# Fitting a minibinder to L-xylulose reductase

The site on L-xylulose reductase from Allacma fusca poses a mixed chemical problem. Hydrophobic side chains lie next to glycine-rich loops and charged residues, so a binder has to cover greasy surface without leaving buried polar groups unpaired. The structures and changes in binding described here are all computed, and none is measured.

Target sequence: MSCESSFKGKSVIVTGAGRGIGRGIAVKLHELGANVYAVSKNPDNLTTLKTDRPNTHPVAVDLSNWEATREAVEKLPVVDYLVNNAGILIGGNFLDVLPQDFDAVCNVNLKAVINISQVVAKKMIAAEKPGSIVNVSSVAGLKAIPEACTYSTLKAGLDHLTKIMAIELAPFKIRVNSVNPGAVLTDMLASSLEQSTPQYDGTSMLDDFNARIPAIQKIIEIDEIVATTLFLLSDAAPMITGSSVALDGGYCIG

Starting 65-residue minibinder: SRRRLRRRIRQAFFLFLLMYQAQESDDIADIDPRIYIEDGNVVFRLKLKYSDGTTSIRETKVNLN

Folding the sequences together gives this model.
Amino acid sequence: MSCESSFKGKSVIVTGAGRGIGRGIAVKLHELGANVYAVSKNPDNLTTLKTDRPNTHPVAVDLSNWEATREAVEKLPVVDYLVNNAGILIGGNFLDVLPQDFDAVCNVNLKAVINISQVVAKKMIAAEKPGSIVNVSSVAGLKAIPEACTYSTLKAGLDHLTKIMAIELAPFKIRVNSVNPGAVLTDMLASSLEQSTPQYDGTSMLDDFNARIPAIQKIIEIDEIVATTLFLLSDAAPMITGSSVALDGGYCIG
Amino acid sequence: SRRRLRRRIRQAFFLFLLMYQAQESDDIADIDPRIYIEDGNVVFRLKLKYSDGTTSIRETKVNLN
């Protein structure tokens, strides 16, 4: 079975679907004929997902609110797939981390994943329906990143949670994996930065950064992250569970 | 040293790209990224605009000295 044919007529929940990686995943799933439940606090970002695809279902909820999130997801039908993608990063030195910044990042990047995944998995189990979950993590969970204390710690925790979910949900034919993207640079962002970015010592910061990716000398694109996410969700990956797949062109090992 | 400075700038740029990318929160409507030099620092700044019209700043700096 080809990866892309796996999604026609399937139901998928995607969190953080209003922009970036999550929007790219939601758009591609729509193109492949899936019914997408696009979760975002502001559903206006989601109305632009639909062009000729009536199978987009906006779900407006604040993921940092446990009870509201749980109630919203309980109202949804049982789905085939879940993509936990919503996230935030609040930077700062370790010595300056504030309790409220940790709580904010934790509520979105980890607790919401537990919350939504519990509801979705319980419904899959009750319906005796096989499923697949992908947690969008980060290379920051695999490699220490200065000034990303809360984010990196919680993404490492998410990678470990992925393994626990995979072990406990395997008896119910539910696979769970993470995708761990490196830094993404869209064409729009690159153009904006080239117009305003200062040159230090005559060297472009972007060119210098790209030269340090030891395997594939470029920054990964959203479409590449989307492709791997869909592969891990699909029936083309029946023996992959509990894995954290780095998508960074080799940056983490360099 | 110049080598140590370049390493710090690369680390800050990587964090900056991650900050931009990771703002896939449900409540962010727009992100305005800027890199500039101010008071002897390279400044990597994101201005975040939220769905309710409020804004915030996320930034990191590297001292050039």

The binder lays its helix across the site, with support from its strands. This design is the first template, and a candidate's changes carry forward only if it improves on the current template.

## 1. R10Q and L15I

The predicted affinity of the R10Q/L15I candidate comes out behind the template's. On the binder helix, Gln10 avoids the repulsion between Arg10 and target Arg212 but gives up a salt bridge to target Asp208. Ile15 trades target Leu89 and Glu147 for Ile145. Either exchange could be responsible.

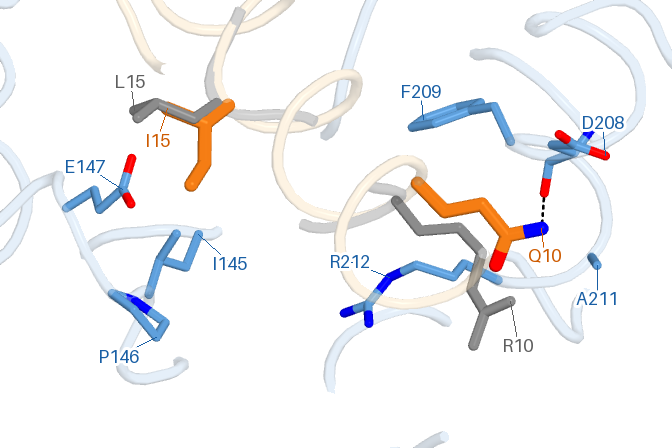
R10Q and L15I near target Asp208, Arg212, Ile145 and Glu147, with old side chains gray, new ones orange and target residues blue. Throughout, dashed lines are the polar contacts of just the one model drawn; some don't hold up in repeat predictions, and the text doesn't count them.

## 2. Q21D and P33V

With Q21D and P33V, modelled binding is weaker than in the template. Helix residue Gln21 hydrogen-bonds to the target backbone at Gly182 and Val184. The shorter Asp21 instead lies against target Leu89 and Tyr151, probably a poor setting for a charge. On the first strand, Val33 leaves target Leu189 for Leu193 and Ser196, and the whole pose shifts.

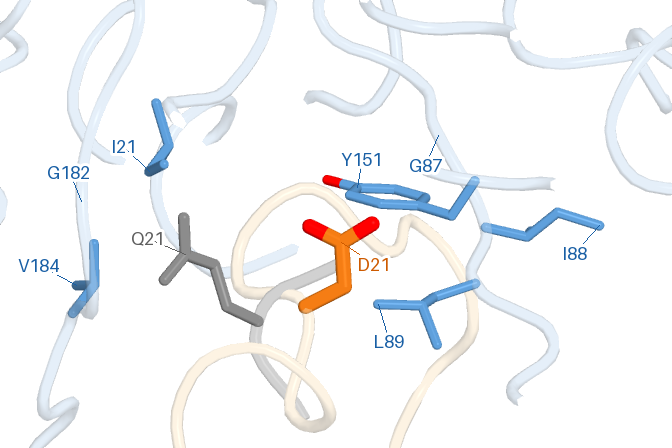
Q21D with target Gly182, Val184, Leu89 and Tyr151.

## 3. E24L and I35V

The E24L/I35V candidate is predicted to engage the target about as strongly as the template, which stays. On the helix, Leu24 rests against target Arg19 and Gly20, losing the hydrogen bonds Glu24 makes to target Ile21, Asn85 and Gly87. Strand residue Val35 falls short of target Leu193. Perhaps the glutamate's bonds only just repay the cost of desolvating it.

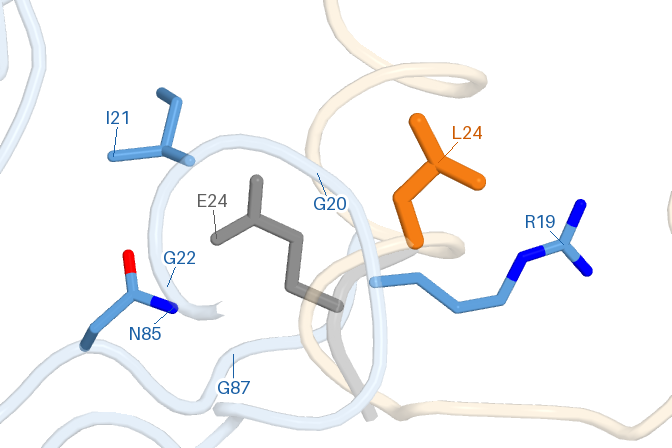
E24L beside target Arg19, Gly20, Ile21 and Asn85.

## 4. Y20F and P33L

The Y20F/P33L candidate is expected to bind far worse. In the template, helix Tyr20 and strand Pro33 both lean on target Leu189. The changes remove a hydroxyl and a backbone constraint, but the candidate cannot be placed reliably, so no new contacts explain the drop.

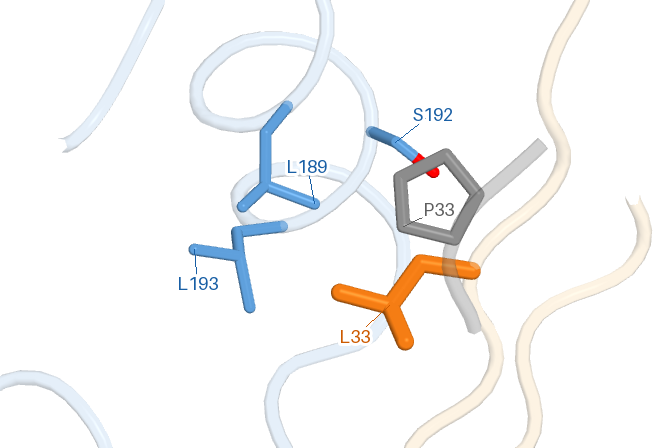
P33L near target Leu189, Ser192 and Leu193.

## 5. F14W and D26F

Together, F14W and D26F are a predicted step back from the template. Trp14 keeps the hydrophobic neighbours of Phe14 and adds target Gly182, while Phe26, at the helix end, reaches target Lys41, Ile88 and Val108. However, binder Gln23 and Glu24 lose hydrogen bonds to target Arg19 and Ile21, respectively. The added bulk may disturb how the helix sits.

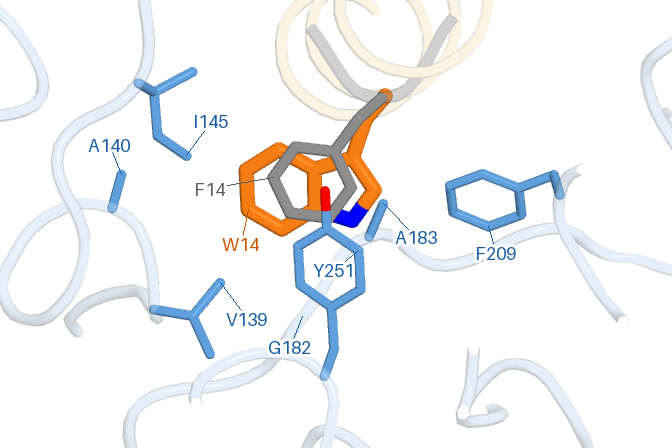
F14W among target Val139, Ile145, Ala183, Phe209 and Tyr251.

## 6. L15Q and L18K

With L15Q and L18K, the binder is computed to be far looser than the template. Helix residue Leu15 normally covers target Leu89 and Glu147, and its neighbour Leu18 meets target Ala183. No dependable pose emerges, though burying an amide and a charge on this face would plausibly be costly.

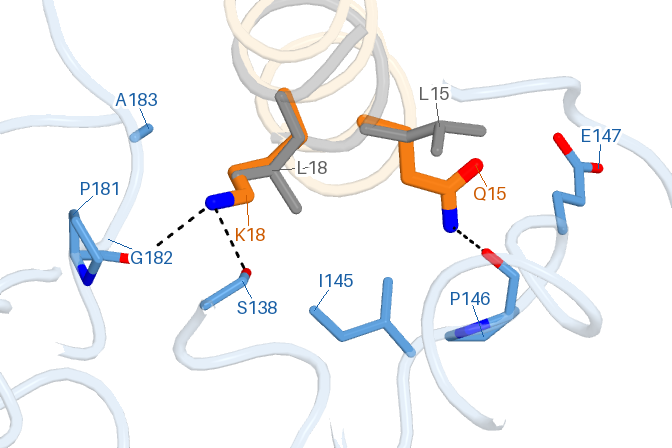
L18K and L15Q near target Ile145, Glu147 and Ala183.

## 7. D26N and F44L

The predicted affinity of the D26N/F44L candidate comes out about even, and the template stays. Where Asp26 only grazes the target, Asn26 meets target Ile88 and makes a main-chain hydrogen bond with Gly87. On the second strand, Leu44 loses the contact of Phe44 with target Met205, and binder Gln23 and Glu24 shed hydrogen bonds. Gains and losses may cancel.

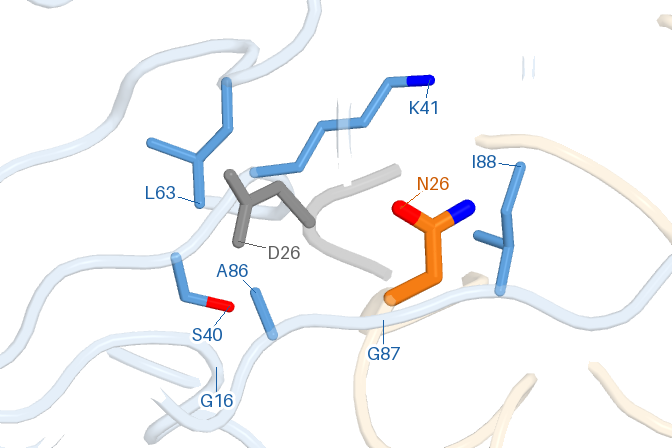
D26N with target Lys41, Gly87 and Ile88.

## 8. L17F and M19F

In the L17F/M19F candidate, modelled binding is weaker than in the template. The original helix residues, Leu17 and Met19, touch target Ala183 and Leu89, respectively. Rigid rings may be harder to accommodate here, but the new pose is too uncertain to show it.

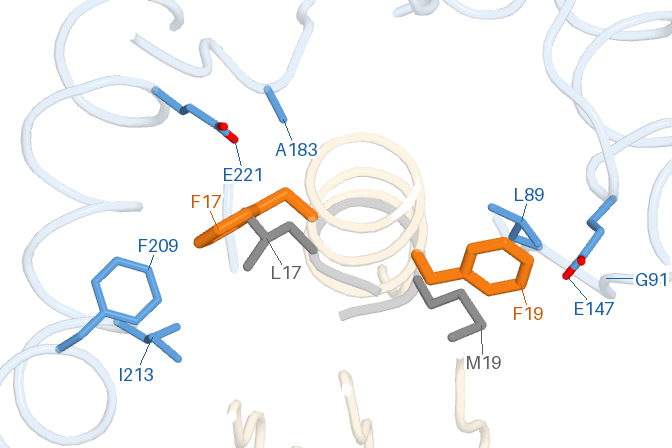
L17F and M19F near target Leu89, Ala183 and Phe209.

## 9. M19F and Q23M

The M19F/Q23M candidate is predicted to engage the target less strongly. Phe19 still covers target Leu89 and adds Gly91. One helical turn along, Met23 cannot reproduce the side-chain hydrogen bond from Gln23 to the backbone of target Leu89, and the link to target Arg19 also goes. Binder Gln21 loses its bond to target Gly182, so lost polar pairing is a plausible cause.

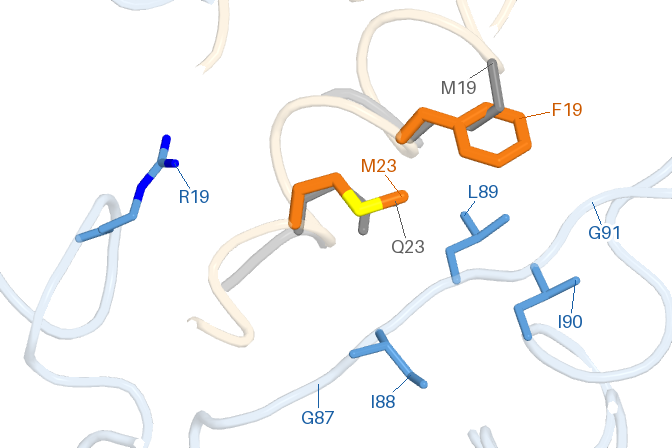
Q23M and M19F beside target Arg19, Leu89 and Gly91.

## 10. D26Y and Y50D

The D26Y/Y50D candidate is expected to bind far better, and it becomes the template. Tyr26 lays its ring against target Lys41, Ile88 and Val108, hydrogen-bonds to Asp62, and pairs its backbone with that of Gly87. On the second strand, Asp50 forms a salt bridge with target Lys41, where Tyr50 has no lasting contact.

In effect, ring and acid swap places, so the lysine has both an aromatic surface and a countercharge nearby. Phe26 in candidate 5 finds the same packing partners but has no hydroxyl to offer target Asp62. That may matter, although the accompanying changes differ and neither change here is tested alone.

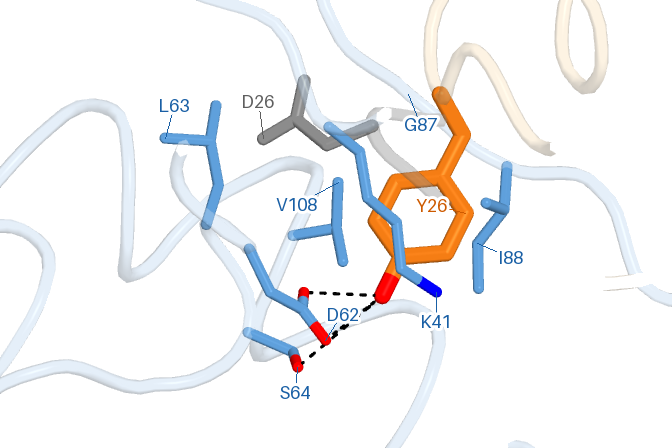
D26Y among target Lys41, Asp62, Gly87, Ile88 and Val108.

## 11. F16L and R34L

F16L with R34L is a predicted regression from the new template. On the helix, the smaller Leu16 only brushes target Leu193, which Phe16 covers. Strand residue Leu34 settles against target Ser196, but binder Ile37 loses target Pro198. The new contact apparently does not replace the lost hydrophobic packing.

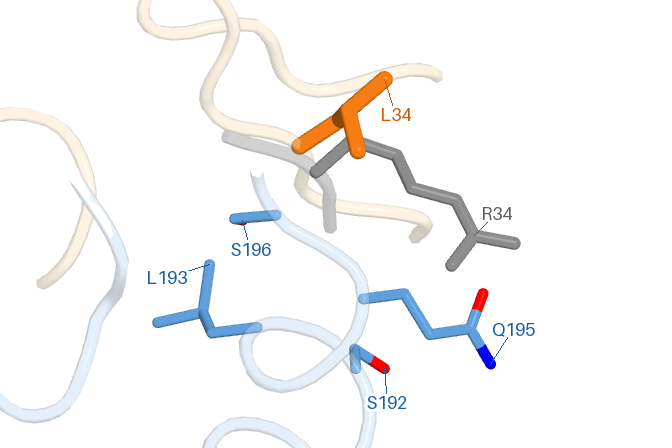
R34L near target Leu193 and Ser196.

## 12. E24I and D27S

With E24I and D27S, the binder is computed to be looser than the template. Glu24 now simply rests on target Arg19 and Gly20, as Ile24 does too. Loop residue Asp27, however, hydrogen-bonds to target Ser40, Asn45 and the backbone of Asn42, and Ser27 keeps none of this network. That makes D27S the likelier cause.

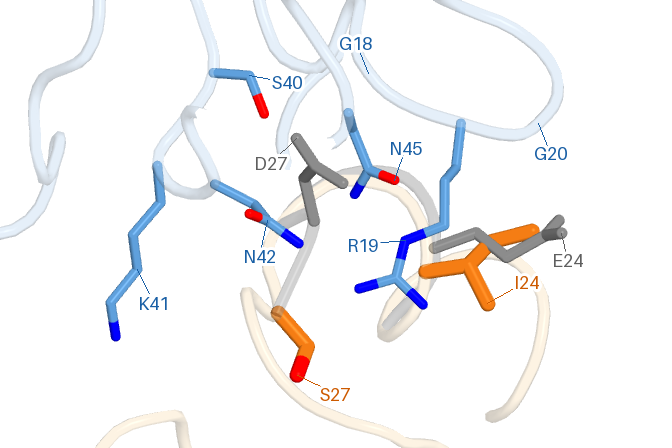
D27S and E24I with target Arg19, Ser40, Asn42 and Asn45.

## 13. Y26D and R58S

The predicted affinity of the Y26D/R58S candidate falls behind the template's. Asp26 forms a salt bridge with target Lys41 but gives up Asp62 and Val108. On the third strand, Ser58 loses the arginine's contact with target Ile90. An extra charge pair seems not to make up for these combined losses.

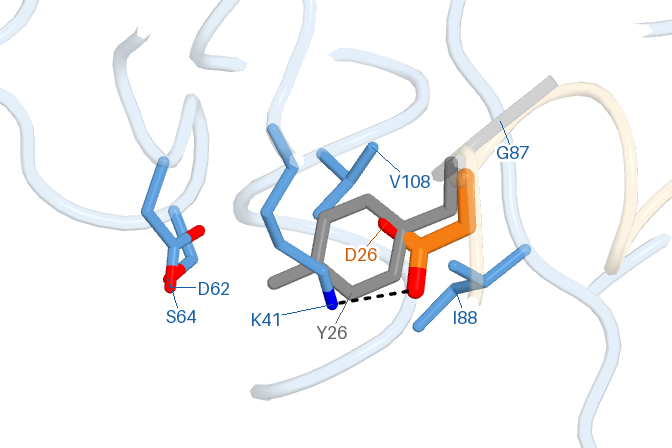
Y26D with target Lys41, Asp62, Ile88 and Val108.

## 14. Y20F and P33I

With Y20F and P33I, modelled binding is weaker than in the template. Phe20 keeps target Leu189 and adds Met188, while Ile33 exchanges target Leu193 for Ser192. Binder Phe13, Phe14 and Phe16 lose target Leu185, Val139 and Leu193, respectively. As in candidate 4, the hydroxyl, the proline or both may help seat the binder.

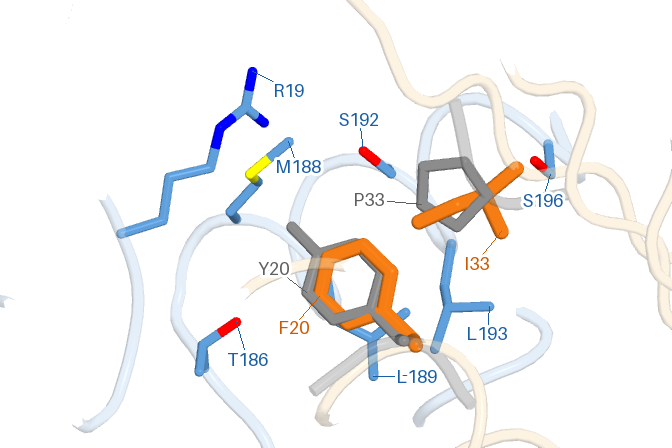
P33I and Y20F near target Met188, Leu189, Ser192 and Leu193.

## 15. I28Y and Y36F

The I28Y/Y36F candidate is predicted to engage the target more strongly, and it becomes the template. In the loop after the helix, Ile28 only skims the target, whereas Tyr28 hydrogen-bonds through its backbone to target Arg19. Strand position 36 goes from grazing target Pro198 to no persistent contact. A better-positioned loop could be the reason, but the contacts do little to explain either side chain's role.

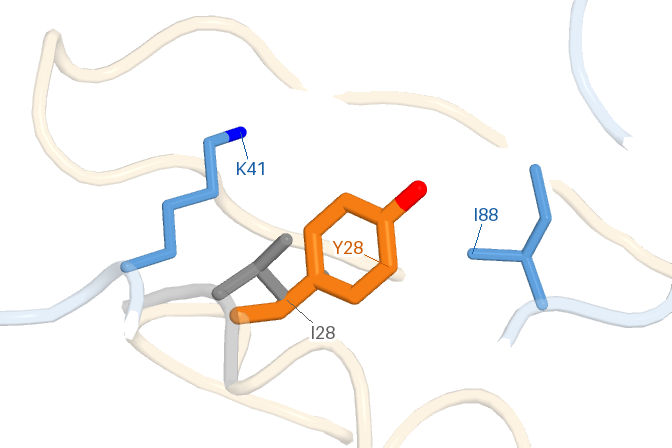
I28Y with target Lys41 and Ile88.

## 16. E24L and Y26D

E24L with Y26D is a large predicted setback. Leu24 preserves the packing against target Arg19 and Gly20, while Asp26 again trades target Asp62 and Val108 for a salt bridge with Lys41. Contacts also rearrange further along the helix. Since E24L is tolerated in candidate 3, albeit in another background, suspicion falls mainly on losing the tyrosine.

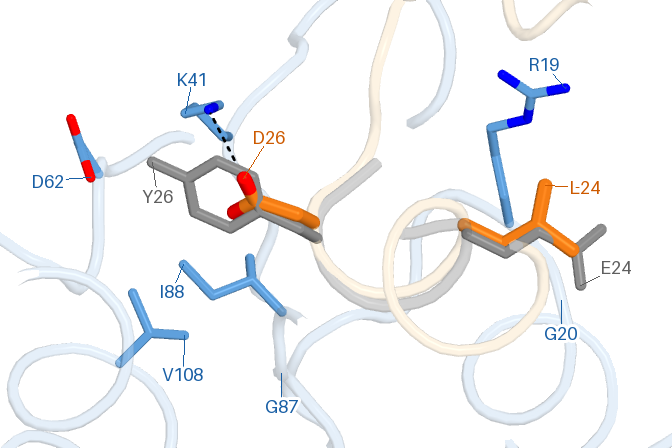
Y26D and E24L near target Arg19, Lys41, Asp62 and Val108.

## 17. E24P and Y26P

With E24P and Y26P, the binder is computed to be far looser than the template. Pro24 hardly reaches target Arg19. Pro26 only brushes target Lys41, losing the ring's packing and the hydrogen bonds to Asp62 and Gly87. Proline lacks a backbone NH, so these changes probably also distort the end of the helix.

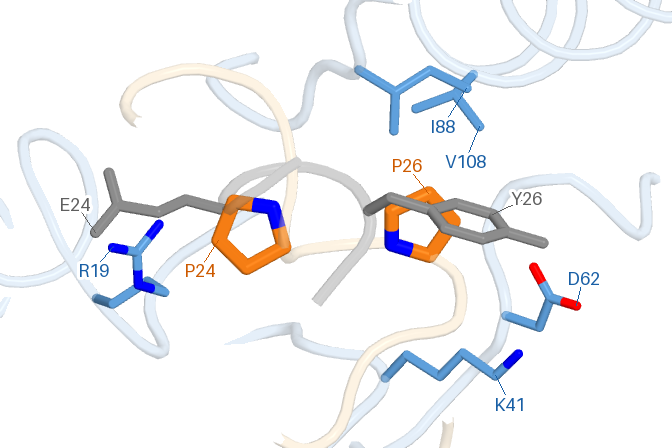
Y26P and E24P near target Arg19, Lys41 and Asp62, with the old binder laid onto the new pose.

## 18. F14Q and F16L

The F14Q/F16L candidate is expected to bind worse. Binder Phe14 nestles among target Val139, Ile145, Ala183, Gln217 and Tyr251, whereas Gln14 makes only glancing contact. Leu16 again falls away from target Leu193. Both changes reduce hydrophobic burial, which probably accounts for the decline.

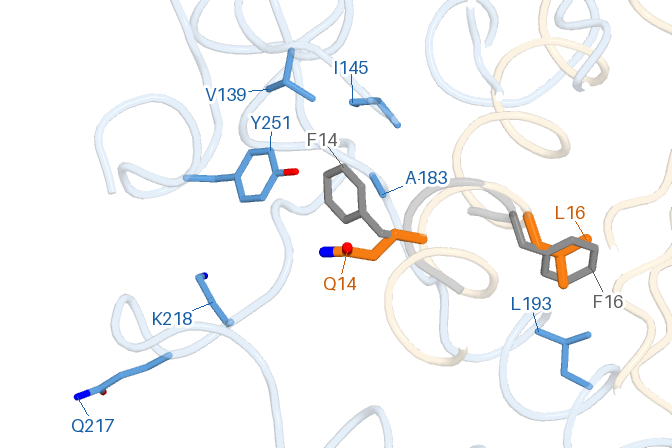
F14Q and F16L with target Val139, Ile145, Leu193 and Tyr251.

## What this target wants

The best design is candidate 15, which carries D26Y, I28Y, Y36F and Y50D and is predicted to bind far better than the start.

Final sequence: SRRRLRRRIRQAFFLFLLMYQAQESYDYADIDPRIFIEDGNVVFRLKLKDSDGTTSIRETKVNLN

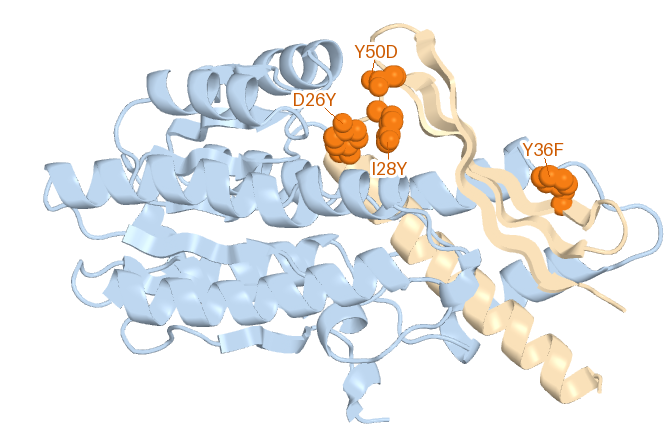
The whole final complex, with the target pale blue, the binder pale orange and side chains that differ from the start as orange spheres.

The predictions favor a hydrophobic helix with precisely placed polar groups, though paired changes leave individual contributions uncertain. Binder Phe14 suits the target pocket around Val139, Ile145 and Tyr251, and binder Phe16 has the reach for target Leu193. Leucines at binder positions 15, 17 and 18, together with Met19, cover the surface around target Leu89 and Ala183. Binder Tyr20 and Pro33 sit against target Leu189, while the neutral amides of binder Gln21 and Gln23 satisfy exposed target backbone.

At the helix end, the favored arrangement has binder Tyr26 packed against target Lys41, Ile88 and Val108 and bonded to Asp62, with binder Asp50 supplying the lysine's countercharge. In the following binder loop, Asp27 bonds to target Ser40, Asn42 and Asn45, and the backbone at Tyr28 engages target Arg19.

The predictions argue against polar or charged residues on the hydrophobic face, prolines at the helix end, and replacing the hydrogen-bonding glutamines or Asp27. Extra bulk is no dependable gain either: the favored designs cover nonpolar surface while keeping the neighbouring polar groups paired.